# Nanobody interface review: sulfur reduction protein DsrE

Target, DsrE: MSDSKIAVVIYEPIGSDASRVYRGLKTALEFKQAGDNVVVVFDGSGVESLAAISDPSHKMNPLAVALQDNILGACGFCVTSHQVSDPIATGGWPLLTDNKGEASIRNLVVDGYQILNF

Starting nanobody (VHH): QLQLVESGGGLVQAGGSLRLSCTASGSVEGQGWFRQGPGKEREFVAYIYLIDGKTYYADSVKGRFTISRDNAKNTLYLQMNSLKSEDTAVYYCAAPYRVGSLYKRVWGKGTRVTVSS

Folding the sequences together gives this model.
Amino acid sequence: MSDSKIAVVIYEPIGSDASRVYRGLKTALEFKQAGDNVVVVFDGSGVESLAAISDPSHKMNPLAVALQDNILGACGFCVTSHQVSDPIATGGWPLLTDNKGEASIRNLVVDGYQILNF
Amino acid sequence: QLQLVESGGGLVQAGGSLRLSCTASGSVEGQGWFRQGPGKEREFVAYIYLIDGKTYYADSVKGRFTISRDNAKNTLYLQMNSLKSEDTAVYYCAAPYRVGSLYKRVWGKGTRVTVSS
């Protein structure tokens, strides 16, 4: 039995390969299935990955659905600067703005999450 | 401990209108409507971010549905006009809710809308 607190932070944009994003989502799913406290945050260029997988036709959409209760959201500033506001809203994902309009990685650490970057 | 309570569902003829309500038991930063039709997966309908008031709609409902909120009543609305049989679904209110320094998505129990031809 494990009760680790894990934050998977995805920085990798989704491209033709998509492997790093896939590994991040699968890692989050492994912790979820083990019963761990796992959350997923999309930051930087990673907001493009959340935008893409929010489309029901995307091959990795099933992973977003499986993790829908674990995805905390996407960096608010980054969503705007990467021009993905519409697809993020379509997924109903929160905008994370605690760090002066950006996602706060520090808050995750202060709350006791171990950070895994992808 | 955020609770979201939907109301306003019912039976309506195609071409008709309904207004759904969702009352939140506490402060929220954004709210949205999702729906799940018979034998289908839950899908996005509309969303509003409270910080800037920007609204977003699924293509299938643009021009027919309007999302809004009443701050005094802490209530989210969905005005649904020109209803079609394809709009038949259980409609869910959802909101991110702050737990410590993190947000968690909270769902209501849903309200049923049936559009008859």

The site centres on target residues S85 to D98, where a helix ending in A89, T90 and G91 runs into a loop through G92, W93, P94, L95 and L96. Target L72, N107, D111 and Y113 form an adjoining patch. Numbering is sequential along each chain and follows no antibody scheme.

At the start, binder F44 and Y56 lie against the helix, while F34, Y47, Y49 and R105 gather around its end. Binder P96, R98 and Y103 meet the loop, and S101 and L102 reach the adjoining patch. All structures are computed, and each effect reflects how a model rates the interface, with nothing measured.

## The edge near target D98 and D111

R98N is predicted to impair binding. Binder R98 forms a salt bridge with target D98, which the shorter, neutral asparagine cannot reproduce. The variant has no reliable placement on the target, so the missing charge is a likely cause that cannot be checked against new contacts. The starting design remains the parent sequence, the one on which further changes are made.

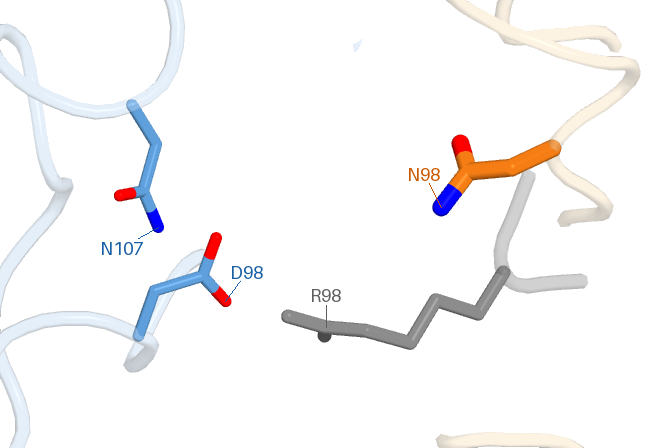
R98N near target D98 and N107, with the old side chain in gray, the new one in orange and target residues in blue. These views use one predicted model apiece and draw its polar contacts as dashes; the discussion ignores those that don't recur across predictions.

S101P scores above the parent sequence and is carried forward. Binder S101 rests against target N107 and hydrogen-bonds to D111, whereas proline only grazes target N37, V39, L72 and Y113. The salt bridge from binder R98 also disappears. These contacts do not explain the gain, though proline may help by restricting the shape of the binder loop.

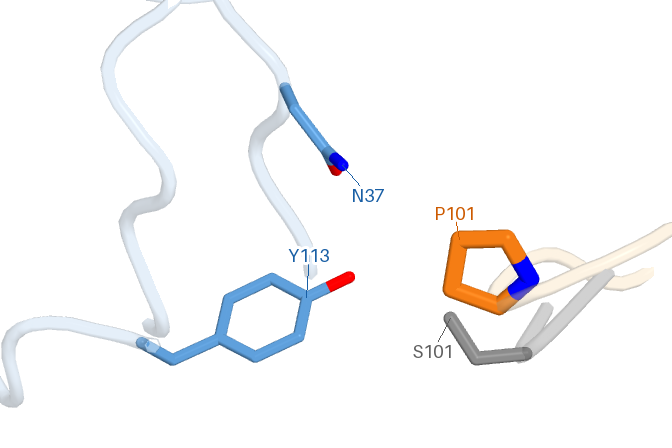
S101P with target N37 and Y113, the old binder laid onto the new pose.

## The helix end and the loop beyond it

E29G/Y47L/Y56F is a far poorer predicted binder. In the parent sequence, binder E29 brushes target P94 and L95, binder Y47 covers target A89 and G92, and binder Y56 lies along target S85, D86 and A89. The variant cannot be positioned with confidence. Losing the broad ring at position 47 could uncover the helix end, but this design does not separate the three changes.

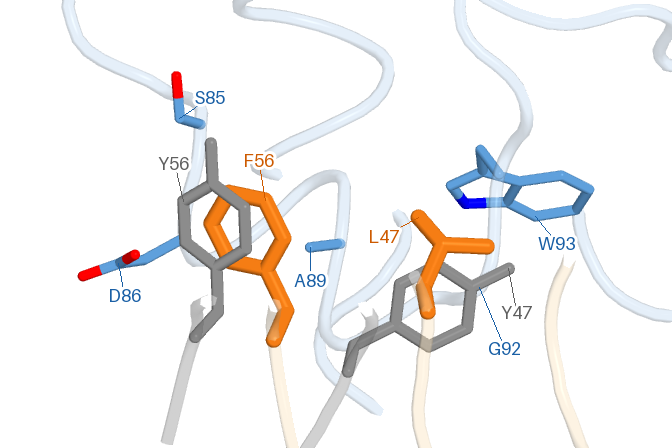
Y56F and Y47L with target S85, D86, A89, G92 and W93.

P96A brings a large predicted gain and joins S101P in the parent sequence. Binder P96 sits against target P94, which alanine touches only lightly, and the pose shifts. Binder R98 regains its salt bridge with target D98, binder P101 settles against target D111, and binder L102 meets target L72. In exchange, binder Y47 leaves target A89 and binder Y103 leaves target L72. The benefit appears indirect: a smaller residue with a freer backbone may let the rest of the loop seat better.

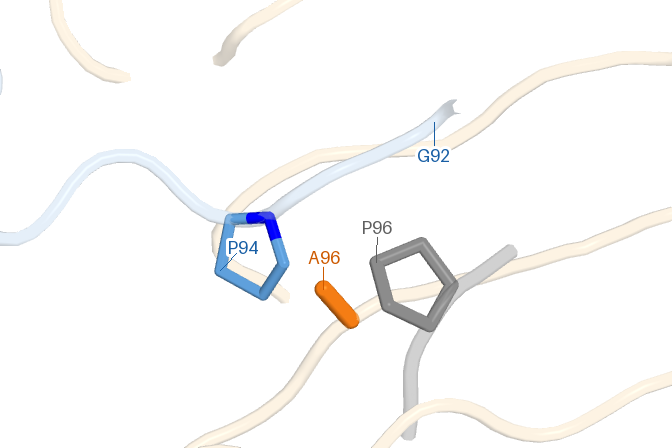
P96A beside target G92 and P94.

R98G scores far below this new parent sequence. The recovered salt bridge to target D98 is gone, and glycine makes no consistent contact in its place. Glycine may also loosen the loop, but the loss with asparagine points to a shared cause, the removal of a long, positively charged side chain.

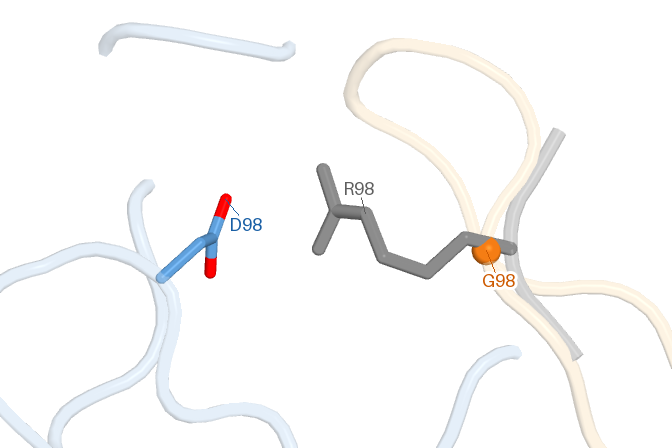
R98G opposite target D98.

R105G is predicted to impair binding severely. Binder R105 hydrogen-bonds to the backbone of target G91 and leans on W93; with glycine there, the complex has no dependable pose. Backbone carbonyls at the end of a helix are natural partners for arginine, which may explain the importance of this position.

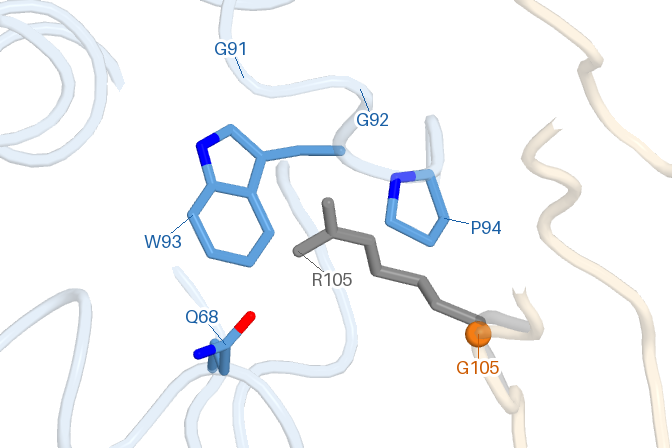
R105G laid onto the earlier design's pose, with target Q68, G91, G92, W93 and P94.

## The helix face and target W93

Y49F/Y56N/L102I produces a large predicted loss. Binder Y49 normally fits against target A89 and L95 and hydrogen-bonds to the W93 backbone, while binder Y56 covers the helix and binder L102 touches target L72. The changes remove a hydroxyl, replace a ring with a small amide and move an aliphatic branch. The resulting pose is uncertain, and no one change can take the blame.

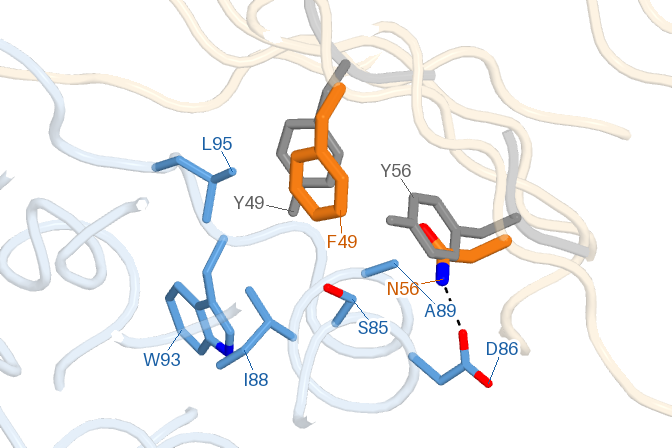
Y49F and Y56N with target S85, D86, I88, A89, W93 and L95.

Y56F alone scores about level with the parent sequence and is not adopted. Phenylalanine lies on target S85, D86 and A89 just as tyrosine does, so the hydroxyl seems dispensable. This suggests that the earlier E29G/Y47L/Y56F loss owes more to its other changes, although that design has a different parent sequence.

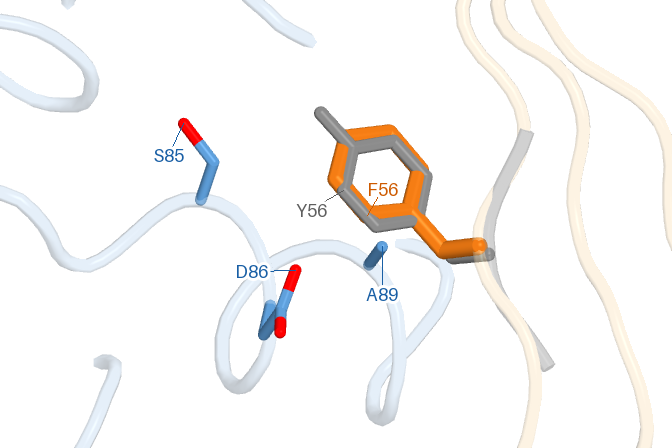
Y56F against target S85, D86 and A89.

Y49R/Y56A/Y103A is a much poorer predicted binder. The replaced tyrosines together cover the target helix and the loop from W93 to L96, and no convincing pose emerges without them. Lost aromatic surface and a new charge beside nonpolar target A89 and L95 are both plausible causes.

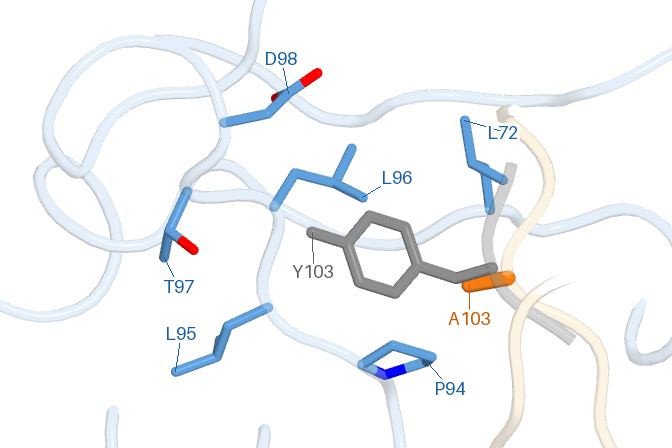
Y103A with target L72, P94, L95, L96, T97 and D98.

Y49W falls far below the parent sequence in predicted binding, and its placement is unresolved. Tryptophan is still aromatic, but it is bulkier and lacks tyrosine's hydroxyl. It probably cannot both fit against target A89 and L95 and preserve the hydrogen bond to the W93 backbone.

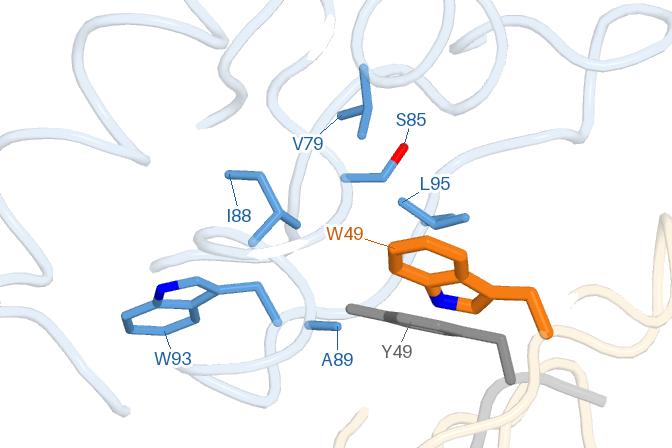
Y49W among target V79, S85, I88, A89, W93 and L95.

Y56H leaves predicted binding essentially unchanged, so tyrosine stays. Histidine keeps the contacts with target S85 and A89 and now hydrogen-bonds to D86, with no evident net benefit. Together with Y56F, this suggests that a flat ring on the helix matters more than the ring's polarity.

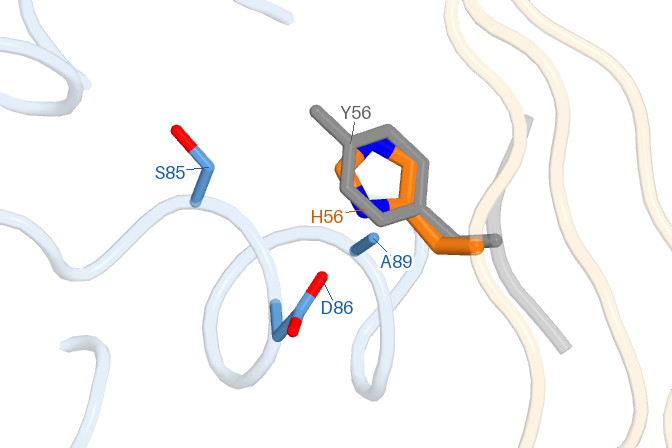
Y56H against target S85, D86 and A89.

## Target L72 and the W93 to L96 stretch

L102R gives a predicted loss. Leucine rests on target L72; arginine retains that contact, extends to target V39 and hydrogen-bonds to N37. The added contacts may fail to repay the cost of drawing a charged group out of water toward nonpolar side chains.

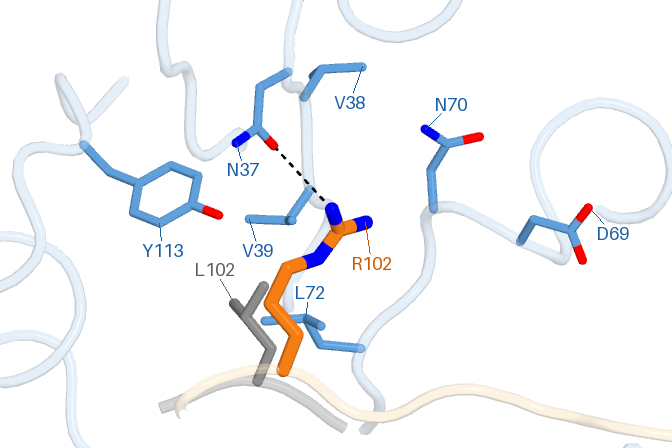
L102R with target N37, V38, V39, D69, N70, L72 and Y113.

Y103W scores below the parent sequence. Tyrosine spans target P94 and L96, whereas tryptophan keeps only P94. The larger ring system seems to fit this stretch less well despite offering more hydrophobic surface.

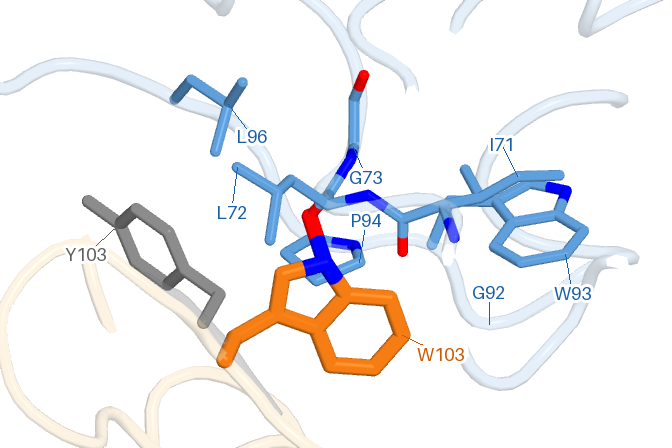
Y103W with target I71, L72, G73, G92, W93, P94 and L96.

Y49M is predicted to impair binding sharply and yields no trustworthy pose. Methionine could in principle supply nonpolar contact with target A89 and L95, but it has neither a rigid ring nor a hydroxyl for the W93 backbone. Read alongside Y49W, it implies that neither hydrophobicity nor aromaticity alone is enough here.

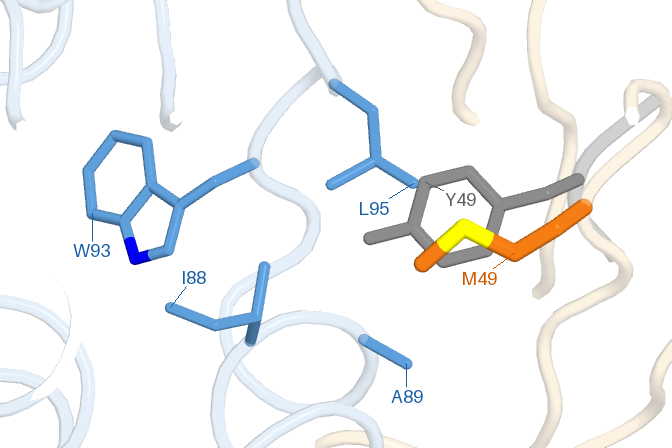
Y49M with target I88, A89, W93 and L95.

G30S/P101T/Y103N is a better predicted binder and becomes the parent sequence. Binder position 30 has no persistent target contact before or after. Binder T101 hydrogen-bonds to target D111, where proline only made packing contact, and binder N103 keeps tyrosine's contacts with target P94 and L96. Binder R105 also gains a hydrogen bond to the target G92 backbone. The new polar contacts may account for the gain, but none of these changes is tested alone.

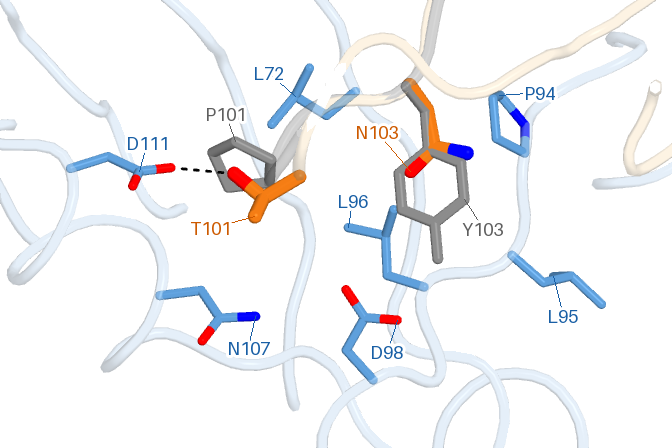
Y103N and P101T with target L72, P94, L95, L96, D98, N107 and D111.

Y49W/A96F/R105F scores far below that parent sequence. It removes binder Y49 from beside target A89, W93 and L95, and puts a bulky ring where binder A96 meets target P94. It also takes away the arginine that hydrogen-bonds to the target G91 and G92 backbone. No reliable pose results. Y49W already causes a large predicted loss alone, so the share of the other changes is unknown.

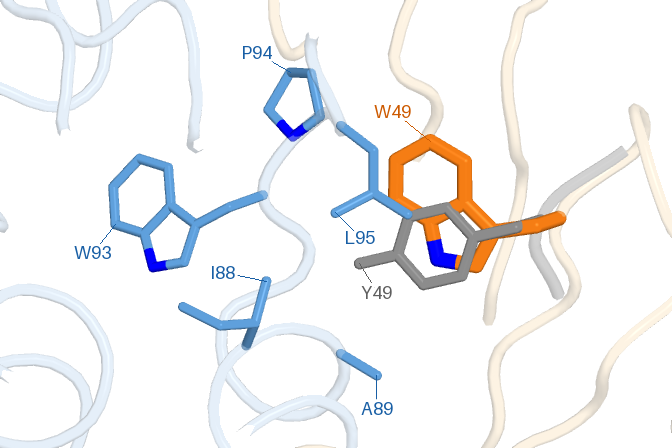
Y49W laid onto the earlier design's pose, with target I88, A89, W93, P94 and L95.

## The interface as a whole

The best design carries G30S/P96A/S101T/Y103N relative to the start. It is a far better predicted binder than the starting nanobody, and its interface is modelled with confidence.

Final sequence: QLQLVESGGGLVQAGGSLRLSCTASGSVESQGWFRQGPGKEREFVAYIYLIDGKTYYADSVKGRFTISRDNAKNTLYLQMNSLKSEDTAVYYCAAAYRVGTLNKRVWGKGTRVTVSS

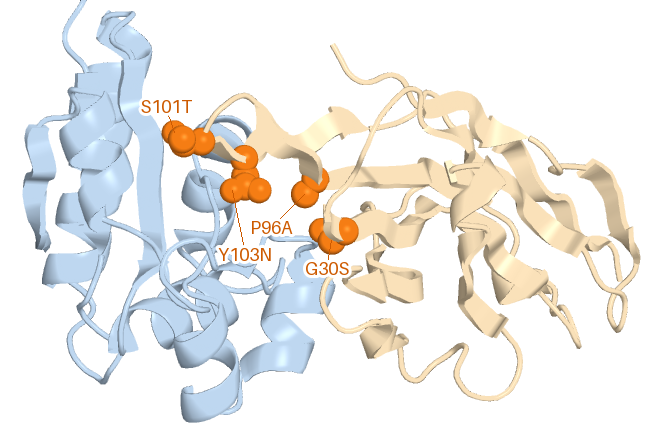
The whole final complex, with the target in pale blue, the binder in pale orange and side chains that differ from the start as orange spheres.

The predictions favor a binder that hydrogen-bonds to the target backbone where the helix turns into the loop. Binder Y49 serves target W93, and binder R105 serves target G91 and G92, while binder R98 adds a salt bridge to target D98. Every tested replacement at these positions brings a predicted loss.

Around that core, the predictions favor a ring at binder position 56, where tyrosine, phenylalanine and histidine score alike, and leucine at 102 against target L72. Alanine at binder position 96 gives the largest predicted gain from a single change. Threonine at 101, facing target D111, and asparagine at 103, over target P94 and L96, are supported only as a set with S30. Binder Y47 is sensible to keep, though it is never changed alone.

The changes to avoid are replacing binder Y49, removing either of those arginines, enlarging position 103 to tryptophan and putting arginine at 102, even where the model shows extra contacts.